# Designing an antibody against a Sulfurimonas RelE/ParE toxin

The target is a type II toxin-antitoxin system RelE/ParE family toxin from Sulfurimonas, and the binder is an antibody Fv, numbered sequentially along each chain.

Target sequence: MSFISKDSKNRALNFKSQLDNKINNLVGFPYKFKQSENHSDVNVRDMTFKGYTVTYLVENENDRISILDIYKWIDK

Starting design: VH: EVQLVESGGGLVQPGGSLRLSCATSGFTFSDFIMSWVRQPPGKALEWLGFIRAKENGETTEYSASVKGRFSISRDNSQSILYLQMNTLRAEDSATYYCARFRLKYTSLDYWGQGTSVTVSS VL: DIVMTQSPSSLAVSAGEKVTMSCKSSQSLQPPGYDRNGLAWYQQKPGQSPKLLIYWASKRYSGVPDRFTGSGSGTDFTLTINGVQAEDLAVYYCKQGLSPFTFGGGTKLELK

A model of the two together, with the target as the first chain:
């Protein structure tokens, strides 16, 4: 028998939904977040969300934003 | 060719409601952020808000001046943009334009001809 | 909100003259670490809807004549028309595109 907690599934779905919404809202105002410290390209920006960093590329010529990485800030 | 045509303007009493439409053609409507801008007679342009593309969840942004009273929606199957205006005031009297946003330009590249709204008792 | 201030509110020049108009923002329009400014210029001729003229402060939109030049950075921006022609009679608006968009009050260009 598989025992999957409904609360754990609901928390994961809620986090994904919130993250997806934040990513979608980048479109239109993509420059409100800082340039990524790990990239020399000024179109590579970092958004922080609930302890995670979302690194994204603003592709002006193609009218889109591409997600490059999502990582948790590690205690460093 | 890209075309944007607003309609639905007219005379309305204060406190009333009105829905504007923007019929579009010549581009894949569902792929673009669409915006509303107004201009009172003889005055400057005022951005009202935009609605994001289908792939970005069609979320909306509004200027402070209309937030809570105006609502932007889209019908991607008919390629129509809408502006629902509620609780209208005299200062809402203006020409209303729809426009297409491009991230490439961080700007509105195509504008309709506008539709006039007059709020008067 | 970022406030956009244009000056002068109007001016009159003769055909062939050089025209300069100013747009100032209450905050920098150059995002941190970015090499561009989120500033656009629009032209609105009498009885017409606005048309995009300049984007990213200095880039001409498709079909815009070379006599139109945008310049400036940070909070201070300029639109220059080198050799004004009769068809340039319009109101010119600047707009910031970094946050909920705001327009300047406009500069009306009249020909003598």
């Amino acid at each position: 028998m598989s025992f999957i907690s409904k609360d754990s599934k609901n928390r994961a779905l809620n986090f994904k939904s919130q993250l997806d919404n934040k990513i979608n809202n980048l479109v239109g105002f993509p420059y409100k977040f800082k340039q990524s410290e790990n990239h020399s390209d000024v179109n590579v920006r970092d958004m922080t969300f609930k302890g995670y960093t979302v690194t994204y590329l603003v592709e002006n010529e193609n009218d889109r934003i591409s997600i490059l990485d999502i990582y948790k800030w590690i205690d460093k | 060719e890209v075309q944007l045509v607003e309609s639905g303007g007219g005379l309305v009493q204060p406190g009333g409601s009105l829905r504007l439409s923007c019929a579009t053609s010549g581009f894949t409507f569902s792929d673009f952020i669409m915006s509303w801008v107004r201009q009172p007679p003889g005055k400057a342009l005022e951005w009202l808000g935009f609605i994001r593309a289908k792939e970005n969840g069609e979320t909306t942004e509004y200027s402070a001046s209309v937030k809570g009273r105006f609502s932007i929606s889209r019908d991607n199957s008919q390629s129509i943009l809408y502006l629902q205006m509620n609780t209208l005031r005299a200062e809402d009297s203006a020409t209303y334009y729809c426009a297409r946003f491009r991230l490439k330009y961080t700007s509105l590249d195509y504008w309709g001809q506008g539709t006039s709204v007059t709020v008067s008792s | 909100d970022i406030v956009m201030t244009q000056s002068p509110s109007s001016l009159a020049v003769s055909a062939g003259e050089k025209v300069t108009m100013s747009c100032k923002s209450s905050q920098s329009l150059q995002p941190p670490g970015y090499d561009r400014n989120g500033l656009a210029w629009y032209q609105q001729k009498p009885g017409q809807s606005p048309k995009l003229l300049i984007y990213w402060a200095s880039k001409r939109y498709s079909g815009v004549p070379d006599r139109f030049t945008g310049s400036g950075s940070g909070t201070d921006f300029t639109l220059t028309i080198n050799g004004v022609q009769a068809e340039d009679l319009a109101v010119y608006y600047c707009k910031q595109g970094l946050s909920p968009f705001t327009f300047g009050g406009g500069t009306k260009l009249e020909l003598k």

Heavy-chain CDR-H1 and CDR-H2 sit against the target's helical N24, N25, V27 and G28, while CDR-H3 meets target N60, E61 and D63. The light-chain loops cover target F29 and Y31 and reach R45. None of these antibodies has been made or tested; all structures and binding effects are predictions.

Each round mutates the parent sequence, the best design so far.

## Round 1

Q: What do heavy-chain L103P and light-chain Y34S and S99T do together?

A: Predicted affinity falls, with no reliable pose. Heavy-chain L103 normally packs against target P30, D63 and R64, and light-chain Y34 hydrogen-bonds to target Y31, N43 and N60. Either replacement could cost more than the conservative change beside target F29.

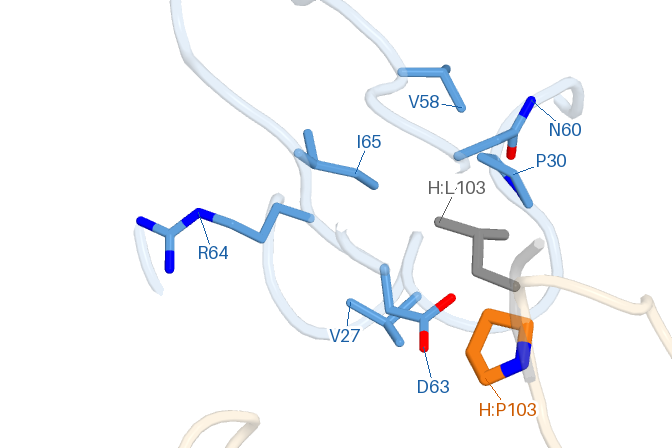
Heavy-chain L103P near target P30, D63 and R64, with the old side chain gray, the new orange and target residues blue. Only one of the repeated predictions is pictured each time, with dashes for its possible hydrogen bonds; the discussion ignores those that don't recur across predictions.

## Round 2

Q: How does heavy-chain F101K, in CDR-H3, fare?

A: The predicted effect is negative, and placement becomes uncertain. Phenylalanine only grazes target G28, so contacts explain little; the ring may support its own loop.

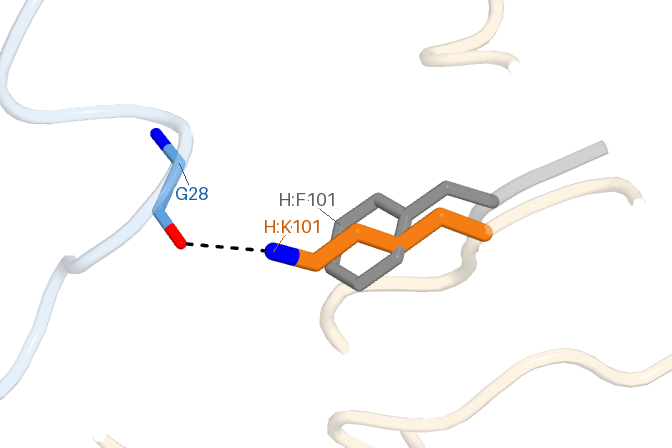
Heavy-chain F101K beside target G28.

## Round 3

Q: What follows from heavy-chain L103A with light-chain P31K and P32F?

A: Predicted affinity falls sharply, leaving no dependable pose. Alanine shortens the leucine lying against target P30, while CDR-L1 gives up rigid prolines that meet target Y31 and R45. Their effects cannot be separated.

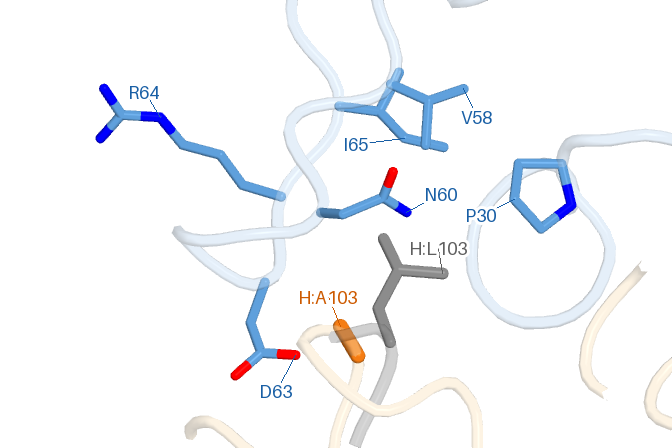
Heavy-chain L103A, laid onto the parent's pose, near target P30 and D63.

## Round 4

Q: What does heavy-chain R102Y do in CDR-H3?

A: This variant is expected to be a weaker binder, and its position is unresolved. Arginine forms a salt bridge with target D63, which neutral tyrosine cannot reproduce.

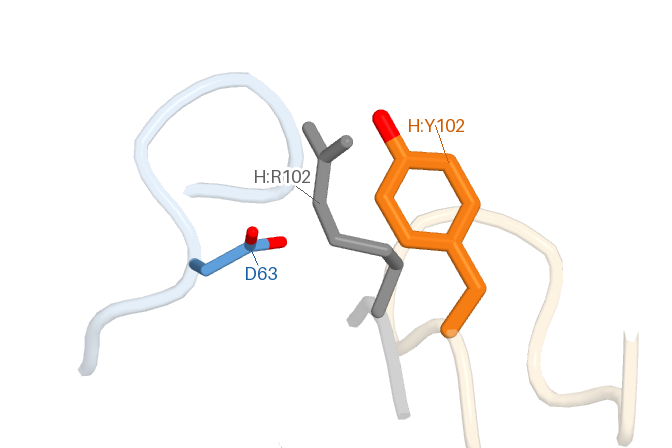
Heavy-chain R102Y beside target D63.

## Round 5

Q: How do heavy-chain I33H and light-chain L98V and S99G fare?

A: Predicted affinity decreases, without a trustworthy pose. The original isoleucine packs against target V27, while both light-chain residues brush target F29. No single cause stands out.

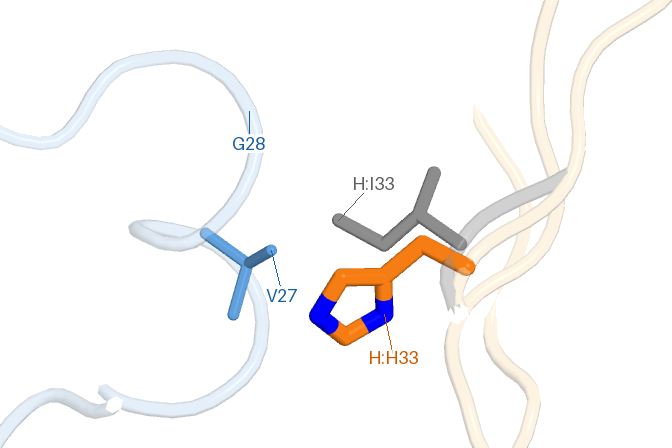
Heavy-chain I33H near target V27 and G28.

## Round 6

Q: What does heavy-chain G57A do in CDR-H2?

A: Predicted affinity rises, and this becomes the parent sequence. Both residues merely skim target N24, and heavy-chain L103 loses its packing against target R64. Contacts do not explain the gain; alanine may steady the loop.

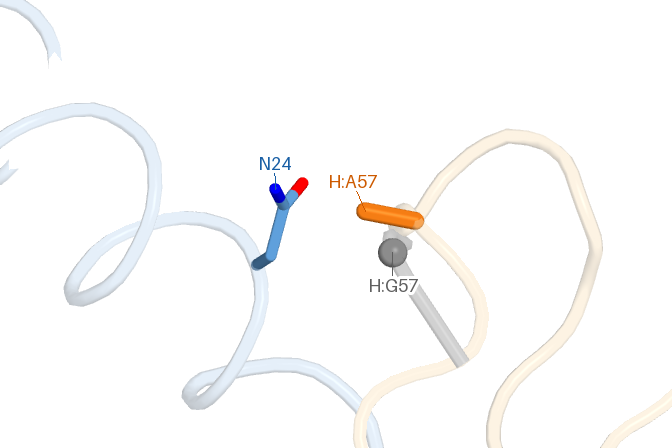
Heavy-chain G57A beside target N24.

## Round 7

Q: What happens with heavy-chain A57G and K104M plus light-chain G97A?

A: The predicted effect is strongly negative, and no pose is convincing. Besides undoing round 6, this removes the lysine that salt-bridges target E61. The light-chain methyl might also crowd target G28 and F29.

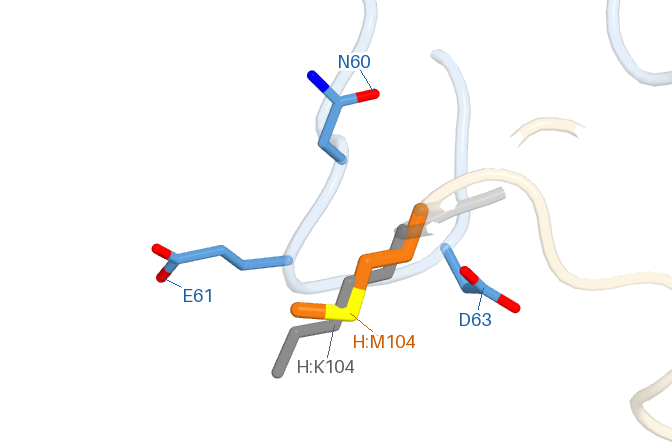
Heavy-chain K104M near target N60, E61 and D63.

## Round 8

Q: What does heavy-chain I33H, in CDR-H1, do alone?

A: Predicted affinity is essentially unchanged, so the parent sequence stays. Histidine still packs against target V27, although heavy-chain F50, R52 and F101 lose contacts along target V27 to F29. This points toward the light-chain mutations in round 5, though that parent differs.

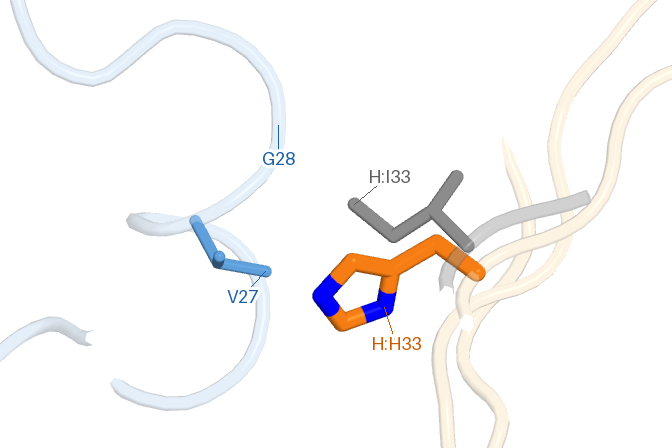
Heavy-chain I33H near target V27 and G28.

## Round 9

Q: How do heavy-chain I33N, R52Q and L103V combine?

A: The result is expected to be a much weaker binder, with no settled pose. Heavy-chain R52 hydrogen-bonds to the backbone of target N24, N25 and V27, which shorter glutamine may not span. The other mutations could thin the packing at target V27 and P30.

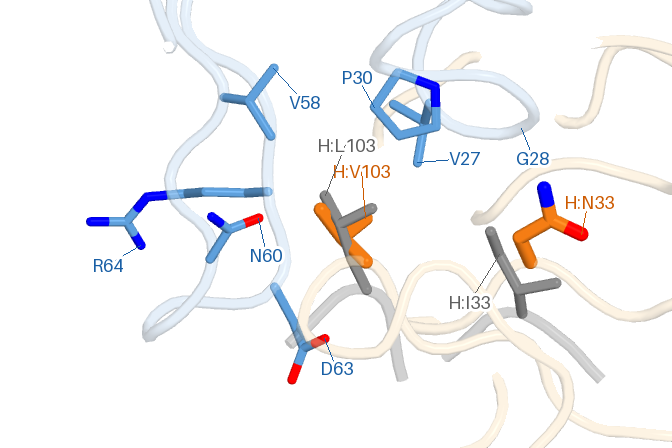
Heavy-chain L103V and I33N near target V27, P30 and D63.

## Round 10

Q: What comes of heavy-chain L103D with light-chain G97H and P100L?

A: Predicted affinity decreases steeply, and docking is uncertain. Aspartate would put negative charge near target D63, while both CDR-L3 mutations add bulk by target F29. Any could contribute.

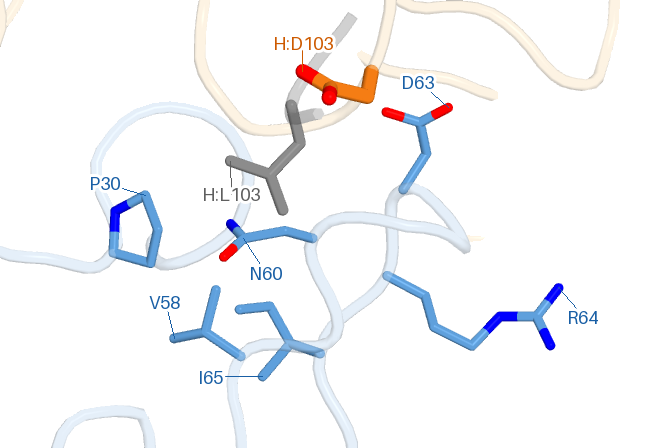
Heavy-chain L103D, laid onto the parent's pose, near target P30 and D63.

## Round 11

Q: What does light-chain S99N do in CDR-L3?

A: Predicted affinity falls. Asparagine packs against target F29 where serine makes only glancing contact, but light-chain P100 loses its hold on that ring. The exchange appears unfavorable.

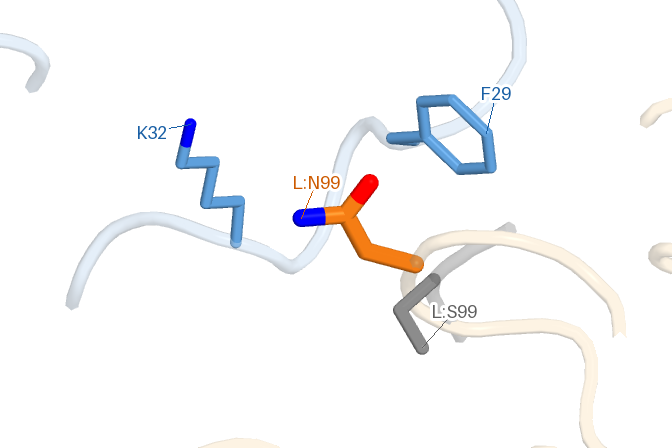
Light-chain S99N near target F29 and K32.

## Round 12

Q: How does light-chain P32D, in CDR-L1, fare?

A: Predicted affinity increases greatly, making this the parent sequence. Aspartate keeps the backbone hydrogen bond to target R45, adds packing against target K34 and hydrogen-bonds to the backbone of target Q35. An acid plausibly suits these basic surroundings, and the gains appear to outweigh contacts lost by heavy-chain R52 and F101.

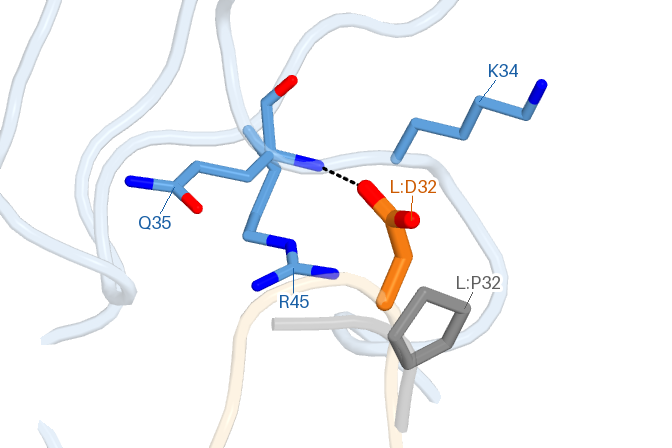
Light-chain P32D near target K34, Q35 and R45.

## Round 13

Q: What does heavy-chain L103R do alone?

A: The predicted effect is severely negative, with no credible pose. Leucine nestles against target P30, N60 and D63. Despite the nearby acid, long, charged arginine probably fits this spot poorly.

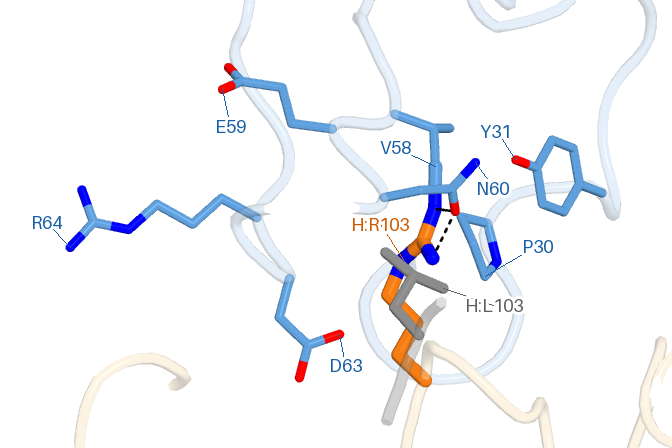
Heavy-chain L103R near target P30, N60 and D63.

## Round 14

Q: How does heavy-chain F50Y, in CDR-H2, fare?

A: Predicted affinity decreases. Both rings pack against target G28 and F29, but heavy-chain R52 and N56 lose their packing against target V27. The added hydroxyl may nudge the loop aside.

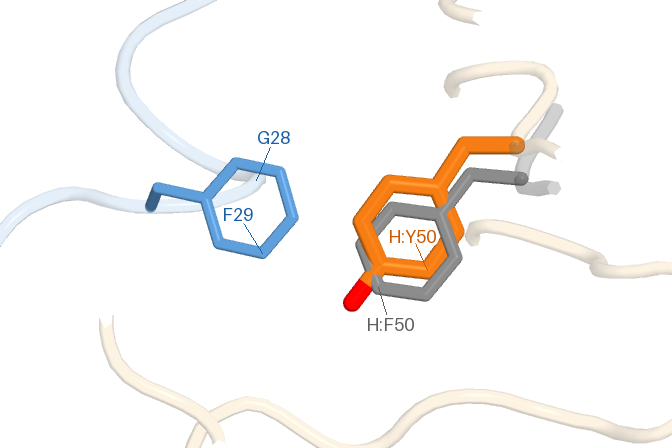
Heavy-chain F50Y beside target G28 and F29.

## Round 15

Q: What does light-chain P31V do in CDR-L1?

A: A weaker binder is expected. Valine preserves packing against target Y31, while heavy-chain L103 loses its packing against target N60. These small differences explain little; proline's rigidity may matter.

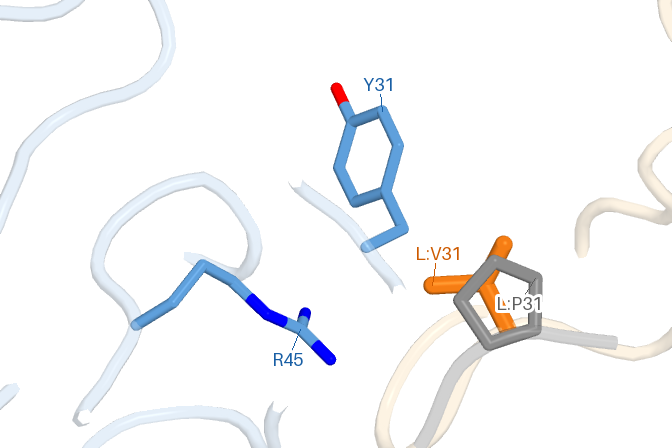
Light-chain P31V near target Y31 and R45.

## Round 16

Q: What do heavy-chain F50M and T106M and light-chain S99E do together?

A: The predicted effect is positive, and all three enter the parent sequence. Heavy-chain M106 packs against target Y31, where threonine has no lasting target contact. Heavy-chain M50 still covers target G28 and F29, and light-chain E99, like serine, only brushes F29. The new packing is a plausible cause, but is never tested alone.

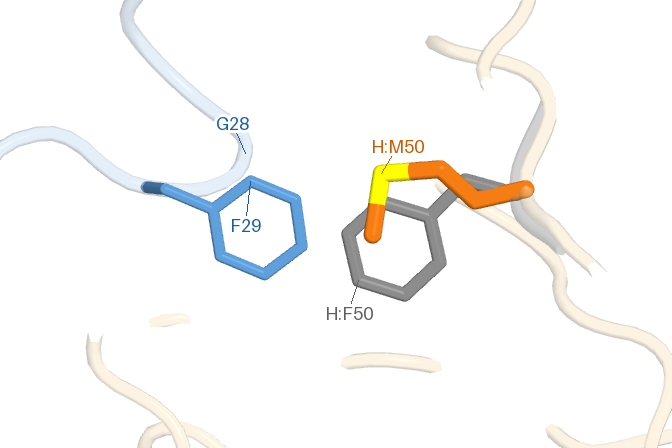
Heavy-chain F50M beside target G28 and F29.

## Round 17

Q: What follows from heavy-chain E55F with light-chain P31E and D32P?

A: Predicted affinity falls substantially. Phenylalanine trades a salt bridge with target R64 for packing, and restoring proline erases the contacts from light-chain position 32. Light-chain E31 leaves target Y31 to pack against V42 and salt-bridge R45, while light-chain Y34 shifts its packing from target Y31 to Q35. These new contacts, plus a hydrogen bond from light-chain R36 to target Y31, apparently cannot compensate.

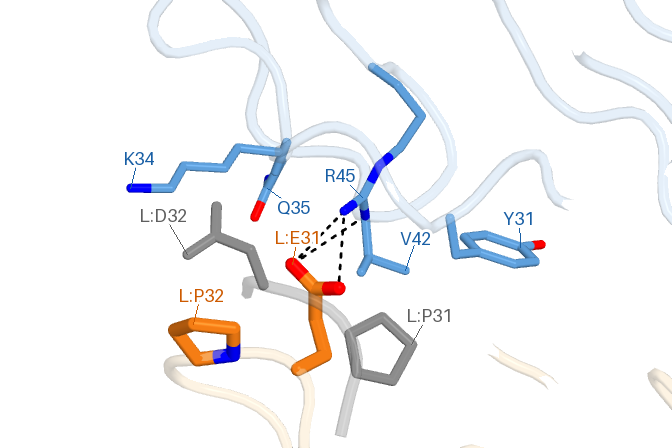
Light-chain P31E and D32P near target Y31, K34, Q35, V42 and R45.

## The final design

The best design comes from round 16, carrying heavy-chain F50M, G57A and T106M and light-chain P32D and S99E. Its interface is confidently modelled, and it is expected to be a much stronger binder than the start.

Final design: VH: EVQLVESGGGLVQPGGSLRLSCATSGFTFSDFIMSWVRQPPGKALEWLGMIRAKENAETTEYSASVKGRFSISRDNSQSILYLQMNTLRAEDSATYYCARFRLKYMSLDYWGQGTSVTVSS VL: DIVMTQSPSSLAVSAGEKVTMSCKSSQSLQPDGYDRNGLAWYQQKPGQSPKLLIYWASKRYSGVPDRFTGSGSGTDFTLTINGVQAEDLAVYYCKQGLEPFTFGGGTKLELK

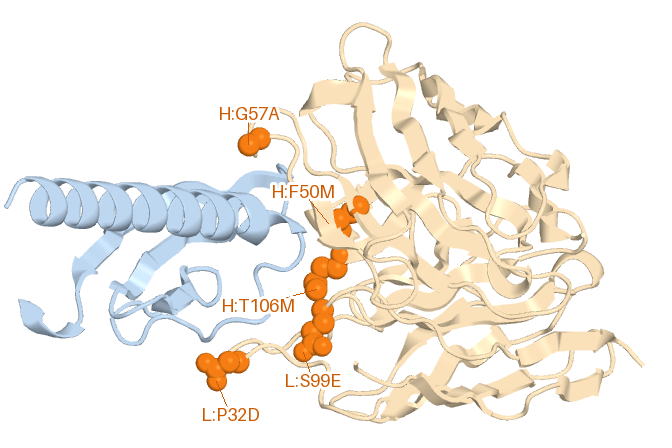
The final complex, with the target pale blue, the binder pale orange and side chains differing from the start as orange spheres.

## What this target wants

The predictions favor nonpolar cover over target V27 to Y31. Heavy-chain M50 and light-chain P100 and F101 meet target F29, heavy-chain L103 meets P30, and heavy-chain M106 and light-chain P31, Y34 and W56 surround Y31. Heavy-chain position 33 accepts isoleucine or histidine against target V27.

Around this core, they favor complementary polar groups: heavy-chain R102 and K104 facing target D63 and E61, heavy-chain E55 facing target R64, and heavy-chain R52 bonding to the target helix. The clearest single gain is light-chain D32 beside target K34, Q35 and R45. Alanine is also preferred to glycine at heavy-chain position 57.

The predictions disfavor heavy-chain F50Y, F101K, R102Y and L103R and light-chain P31V and S99N, each tested alone. Every variant replacing heavy-chain L103 fares worse, although most carry other mutations too.